The target is a bacterial DUF2267 domain-containing protein.

Target sequence: MAEDRDPQRRSGAPQDEEHAEERRELSIEERRARRSAMRASQTYARFIDHLCDRGGMSPSVAQQAAVSVLCGLEQRIQAEESQDLEAQLPRKLTELLHRCERHDADPRPSKFGRDELLKLVGEDLALNPDAVEPVVRAVMDAVRHQISEGEAEDVSAQLPADIRHLWLPTM

Starting nanobody, numbered sequentially along the chain, as is the target: QVQLVESGGALVQPGGSLRLSCAASGFTNNSYTMRWYRQAPGKEREWVAGMFLELGSISYEDSVKGRFTISRDDARNTVYLQMNSLKPEDTAVYYCNVLSLRNYWGQGTQVTVSS

All structures and binding effects described here were computed, not measured.

## Design 1: L99F

Grafting L99F onto the starting nanobody improved its predicted grip on the target. Leu99, in CDR3, had rested against the target's Asp124, and phenylalanine kept that contact. The gains came nearby: the backbones of binder residues Ser31 and Leu101 formed hydrogen bonds to the target's helical Gln64, and Leu101 also packed against it. The larger, flatter side chain may have helped seat CDR1 and CDR3 on that helix. This design became the current lead.

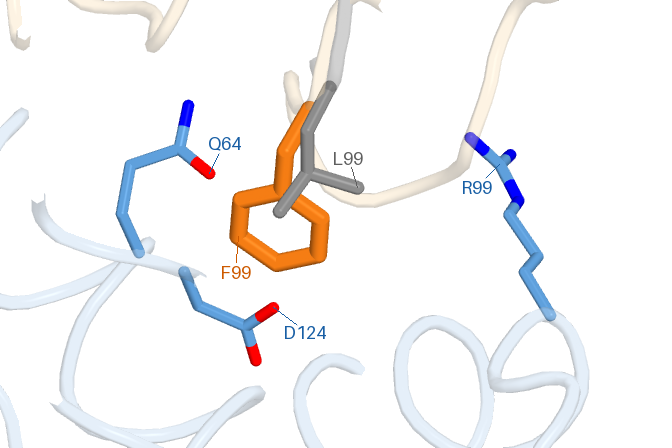
L99F near target residues Gln64, Arg99 and Asp124, with the old side chain in gray, the new one in orange and the target's residues in blue. Here and below, any dashes link polar atoms that lie close in one sampled model; some don't hold up in repeat predictions, and the text doesn't count them.

## Design 2: I58V

With I58V, the binder was predicted to grip the target worse than the current lead. Ile58, in CDR2, only grazed Ala126 in a target loop, and valine did the same, so the contacts do not explain the loss. Isoleucine's extra carbon may help support CDR2 within the nanobody itself. Ile58 was kept.

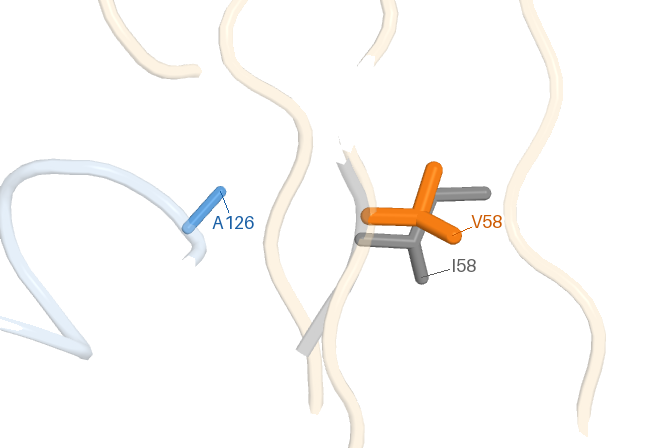
I58V beside the target's Ala126.

## Design 3: T33N+L101Y+N103H

With T33N+L101Y+N103H in place, the target was engaged far worse in the prediction than by the current lead, and no reliable binding pose emerged. All the replaced residues had been in use. Thr33, in CDR1, lay against the target's Asp124 and hydrogen-bonded to its backbone. In CDR3, Leu101 covered the target's Gln63, Gln64 and Val67, while Asn103 touched and hydrogen-bonded to the target's Glu101. Changes in shape or polarity could have upset any of these sites, so the blame could not be assigned. None of the mutations was carried forward.

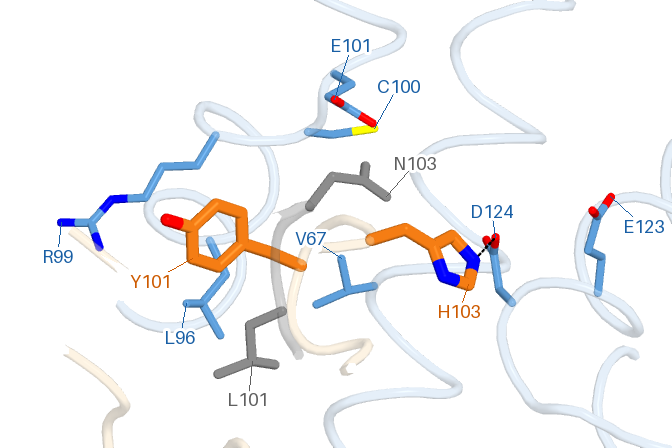
L101Y+N103H with target residues Val67, Leu96, Arg99, Glu101 and Asp124.

## Design 4: S100T

Grafting S100T onto the current lead greatly loosened its predicted grip, leaving the placement of the nanobody uncertain. Ser100, in CDR3, had only brushed the target's Gln64, so its contacts offer little explanation. Threonine keeps the hydroxyl but adds a methyl branch close to the backbone, which may have crowded the loop or altered its conformation. Serine stayed.

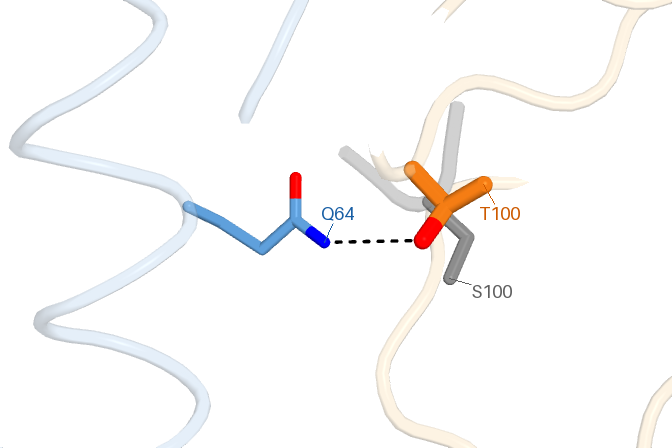
S100T next to the target's Gln64.

## Design 5: F99G

With F99G, the binder was expected to grip the target far worse, and it could not be positioned with confidence. Phe99 had lain against the target's Asp124. Glycine removes that side chain altogether and makes the backbone more flexible, so CDR3 probably lost both a contact surface and some of its shape. Phe99 was retained.

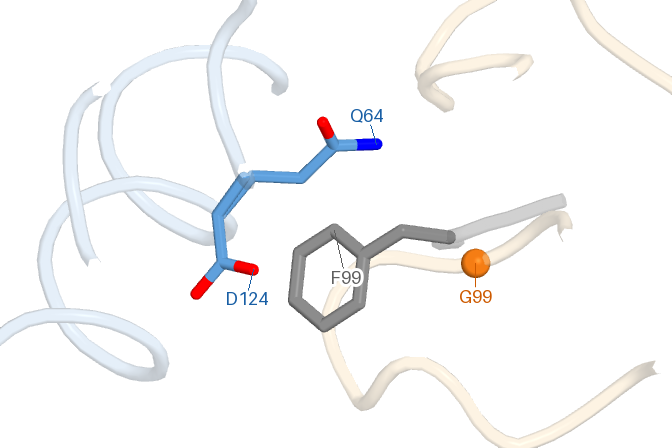
F99G with target residues Gln64 and Asp124.

## Design 6: S57T

With S57T in place, the modelled binder engaged the target better than the current lead did. Ser57, in CDR2, had hydrogen-bonded to the backbone of the target's Leu125 and Ala126, where a helix runs into a loop. Threonine kept the bond to Ala126, gave up the one to Leu125 and packed against Leu127. Elsewhere, the binder's Asn103 lost its hydrogen bond to the target's Glu101. The added methyl group plausibly suited a site that offers both exposed backbone and a hydrophobic side chain, enough to outweigh the lost bonds. This design became the current lead.

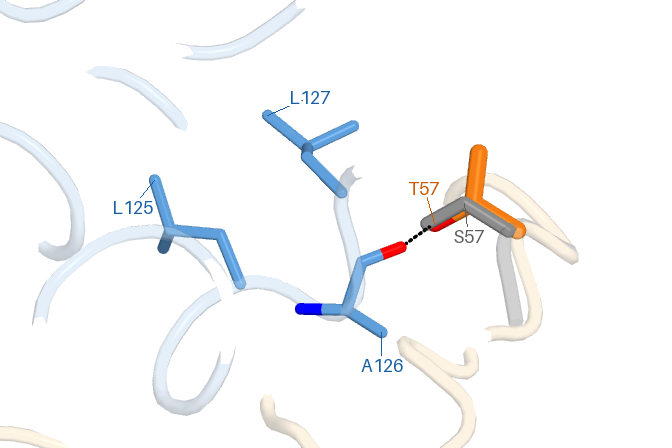
S57T alongside target residues Leu125, Ala126 and Leu127.

## Design 7: S31G+F52D+N103Y

Grafting S31G+F52D+N103Y onto the current lead sharply weakened its predicted grip, and no dependable pose was found. Ser31, in CDR1, had touched and hydrogen-bonded to the target's Ser60, with its backbone bonded to Gln64. Phe52, in CDR2, had covered the target's Val61 and Leu125, whereas Asn103 by now hardly reached the target's Glu101. Removing the serine hydroxyl and putting a charge against hydrophobic residues were both plausible causes, but this design could not separate the effects of its mutations. The set was dropped.

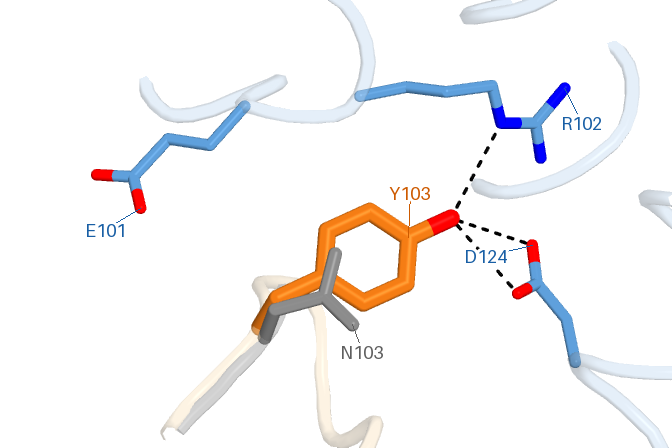
N103Y, one of this design's mutations, with target residues Glu101, Arg102 and Asp124.

## Design 8: S31L

With S31L, the binder's computed grip was far worse than that of the current lead, and its pose was unresolved. Ser31 had sat close against the target helix bearing Ser60 and Gln64, hydrogen-bonding to both. Leucine cannot replace the side-chain bond to Ser60, and its bulk may also have pushed the binder's backbone away from Gln64. The site appeared to suit a small polar residue, and Ser31 remained.

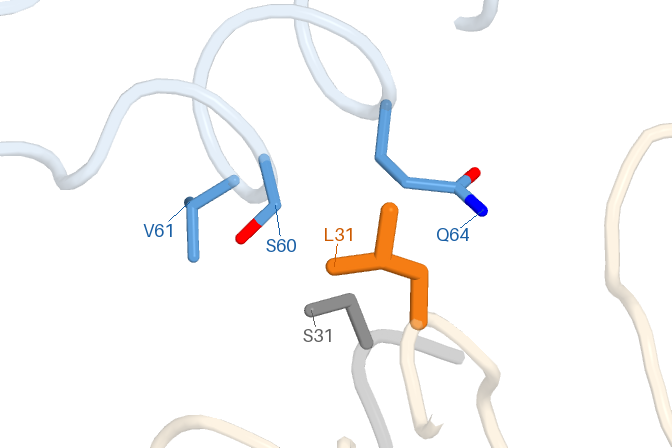
S31L with target residues Ser60, Val61 and Gln64.

## Design 9: F99L

With F99L in place, the target was predicted to be engaged far worse than by the current lead, with no trustworthy pose. Phe99 at this stage reached both Ser68 and Asp124, on separate target helices, and leucine may have been too small to span them. This mutation restored the starting residue, which had supported a pose in the original nanobody. The contacts do not explain why the reversal cost so much, but it suggests that the effect of a residue depends on the rest of the binder. Phenylalanine was kept.

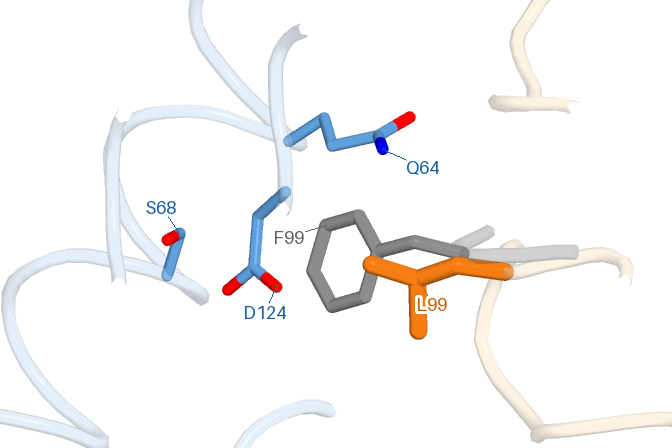
F99L with target residues Gln64, Ser68 and Asp124.

## Design 10: F52I

Grafting F52I onto the current lead loosened its modelled grip severely, and the nanobody no longer had a well-defined position. Phe52 had bridged the target's Val61 and Leu125, hydrophobic residues on different helices. Isoleucine is hydrophobic too, but shorter and branched, which suggests that the site needs the reach and flat face of a ring as well as a nonpolar surface. The mutation was discarded.

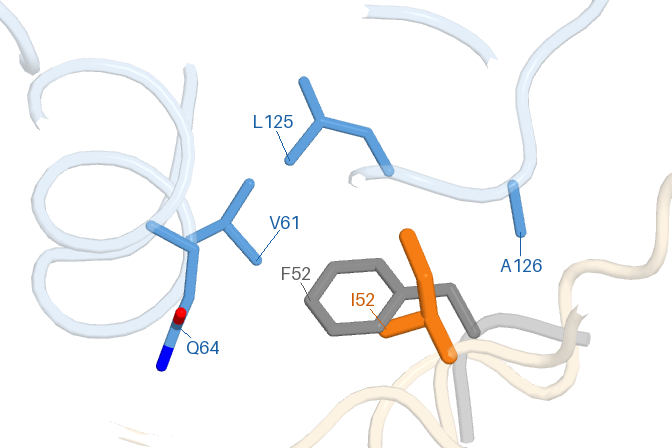
F52I among target residues Val61, Gln64, Leu125 and Ala126.

## Design 11: L101D

With L101D, the binder was predicted to grip far worse, again without a credible pose. Leu101 had lain across the target's Gln63, Gln64 and Val67, with its backbone hydrogen-bonded to Gln64. Aspartate offers little nonpolar surface, and burying its charge beside a valine would mean shedding water at considerable cost. That mismatch probably accounted for the loss, and Leu101 stayed.

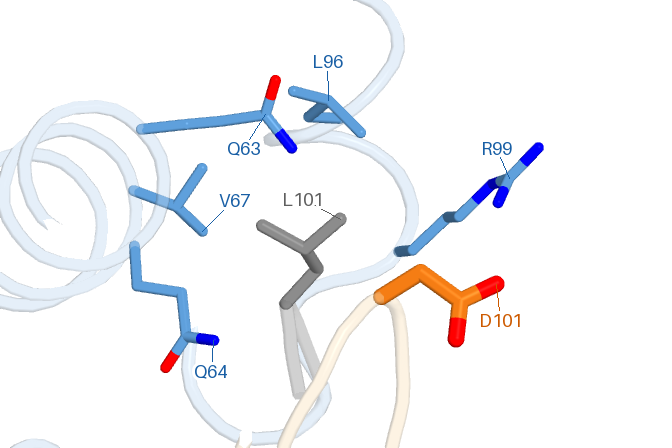
L101D with target residues Gln63, Gln64, Val67, Leu96 and Arg99.

## Design 12: F52P

With F52P in place, the computed engagement was far worse than for the current lead, and the nanobody shifted on the target. Proline touched the target's Ala126 instead of Val61 and Leu125. The binder's Leu53 moved onto Val61, and its Thr33 onto Leu125 and Ala126. However, Thr33 no longer packed against the target's Asp124, Ser31 no longer packed against Ser60, and the salt bridge from the binder's Arg35 to Asp124 broke. Neighboring residues seemed to fill the space left by the ring at the expense of their own contacts, and proline may also have distorted CDR2. Phe52 was kept.

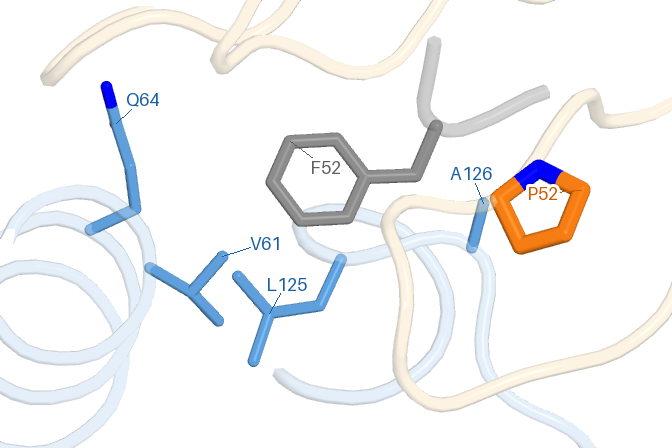
F52P with target residues Val61, Gln64, Leu125 and Ala126.

## Design 13: N103Y

Grafting N103Y onto the current lead improved its predicted grip. Asn103 had made only glancing contact with the target's Glu101. The longer tyrosine packed against the target's Arg102 and Asp124 and hydrogen-bonded to Asp124, while the binder's Phe99 gained contact with Gln64. Tyrosine suits such a charged patch because its ring can lie along an arginine side chain while its hydroxyl bonds to an acidic one. Its success alone suggested that the trouble in design 7 came from S31G, F52D or the combination. This design became the current lead.

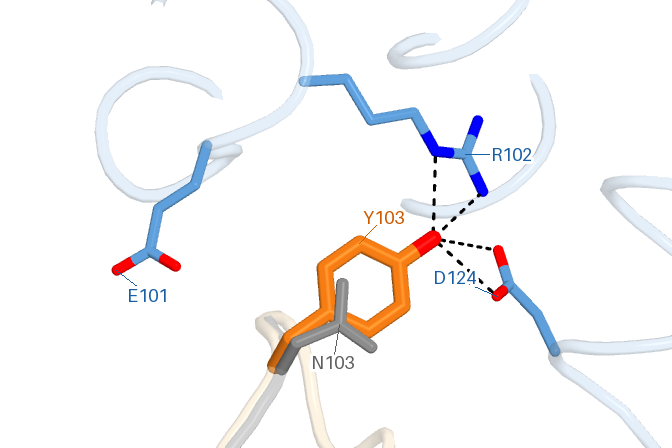
N103Y with target residues Glu101, Arg102 and Asp124.

## Design 14: S100V

With S100V, the binder was expected to grip the target far worse. In the current lead, Ser100 hydrogen-bonded to the target's Gln64, whereas valine merely skimmed it. The binder's Ser31 also lost its packing against Ser60, and its Glu54 came away from Val61, both on the same target helix. The missing hydroxyl was unlikely to be the whole story, since threonine had one and also fared badly. Both replacements branch next to the backbone, which pointed to a tight site with little room beyond serine. The mutation was not kept.

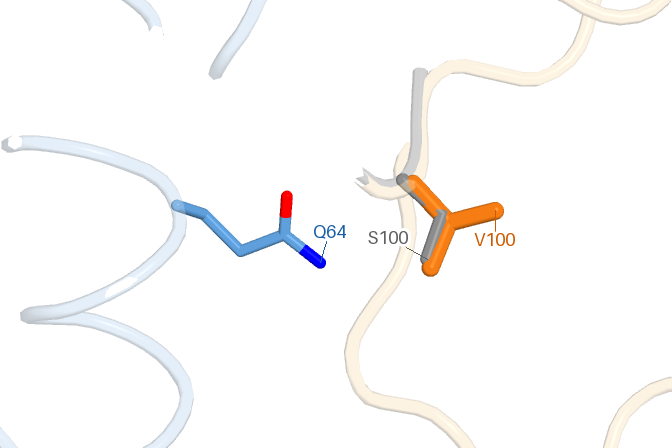
S100V beside the target's Gln64.

## Design 15: R35K+S59V+L101F

With R35K+S59V+L101F in place, the target was engaged better in the prediction than by the current lead. Lys35, in CDR1, did what arginine had done, keeping the salt bridge to the target's Asp124, the packing against Glu123 and the hydrogen bond to its backbone. Ser59, in CDR2, had scarcely touched the target, but valine settled against the loop residues Ala126, Leu127 and Asn128. Phe101 preserved leucine's contacts with the target's Gln63, Gln64 and Val67 and extended to Leu96.

The binder's framework residue Tyr37 also gained packing and a hydrogen bond with Glu123. Against this, the binder lost Ser31's packing with Ser60, Phe52's contact with Leu125 and Glu54's hydrogen bond to Ser58. Broader hydrophobic coverage was a plausible source of the gain, although no single mutation could be credited. All were carried forward as the current lead.

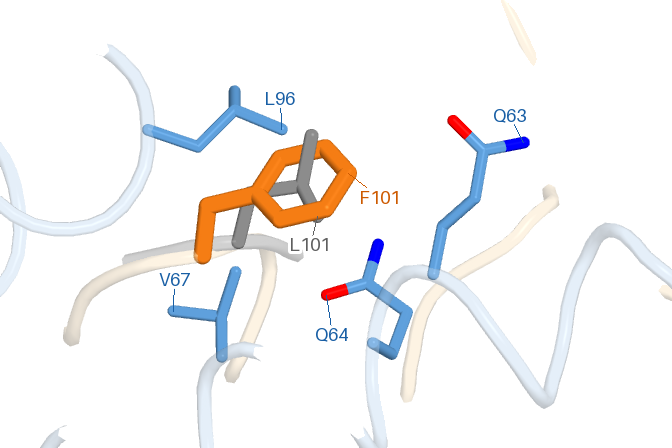
L101F, one of this design's mutations, with target residues Gln63, Gln64, Val67 and Leu96.

## Design 16: L55H

Grafting L55H onto the current lead left its predicted grip essentially unchanged. Leu55, in CDR2, had rested on the target's Val61, whereas histidine hydrogen-bonded to Ser58 in the adjoining loop. A hydrophobic contact seemed to have been traded for a polar one of similar worth, and Leu55 was retained.

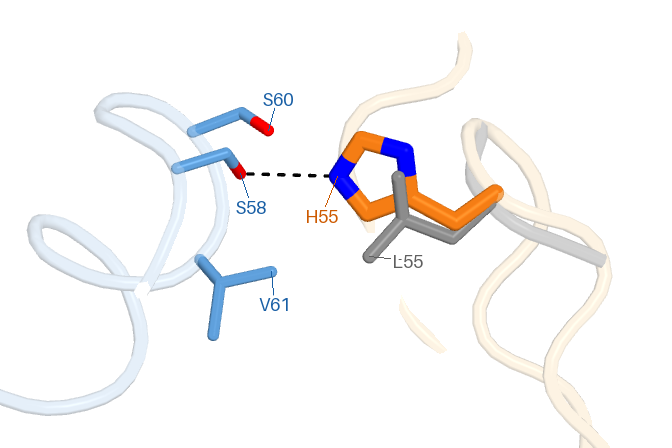
L55H with target residues Ser58, Ser60 and Val61.

## The best design and what the target favors

Design 15 was the best overall, carrying R35K+S57T+S59V+L99F+L101F+N103Y. It was predicted to bind far better than the starting nanobody, with a confidently modelled interface.

Final sequence: QVQLVESGGALVQPGGSLRLSCAASGFTNNSYTMKWYRQAPGKEREWVAGMFLELGTIVYEDSVKGRFTISRDDARNTVYLQMNSLKPEDTAVYYCNVFSFRYYWGQGTQVTVSS

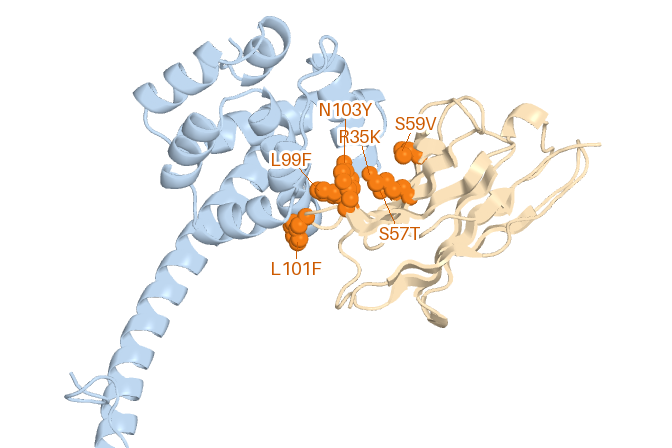
The final complex, with the target in pale blue, the binder in pale orange and the side chains that differ from the start as orange spheres.

The predictions favor a binder that spans the target helix from Ser60 to Ser68 and the stretch from Glu123 to Asn128, with aromatic residues carrying much of the interface. On the binder, Phe99 bridges Gln64, Ser68 and Asp124, Phe52 covers Ser60 and Val61, and Tyr103 meets the target's Arg102 and Asp124. Position 101 suits leucine or phenylalanine against Val67 and its neighbors.

The favored polar contacts come from small serines at binder positions 31 and 100, bonding to Ser60 and Gln64, and from Thr33, Tyr37 and a positive residue at 35 facing Glu123 and Asp124. Along the target's loop, the best design has valine at binder position 59, though that was never tested alone. Threonine was preferred at 57, despite making no notable contact in the final model, and isoleucine at 58, while 55 accepted leucine or histidine.

The changes to avoid, as predicted, are replacing the rings at 52 or 99 with smaller side chains, putting an acidic residue at 101, adding hydrophobic bulk at 31 and introducing a branched side chain at 100.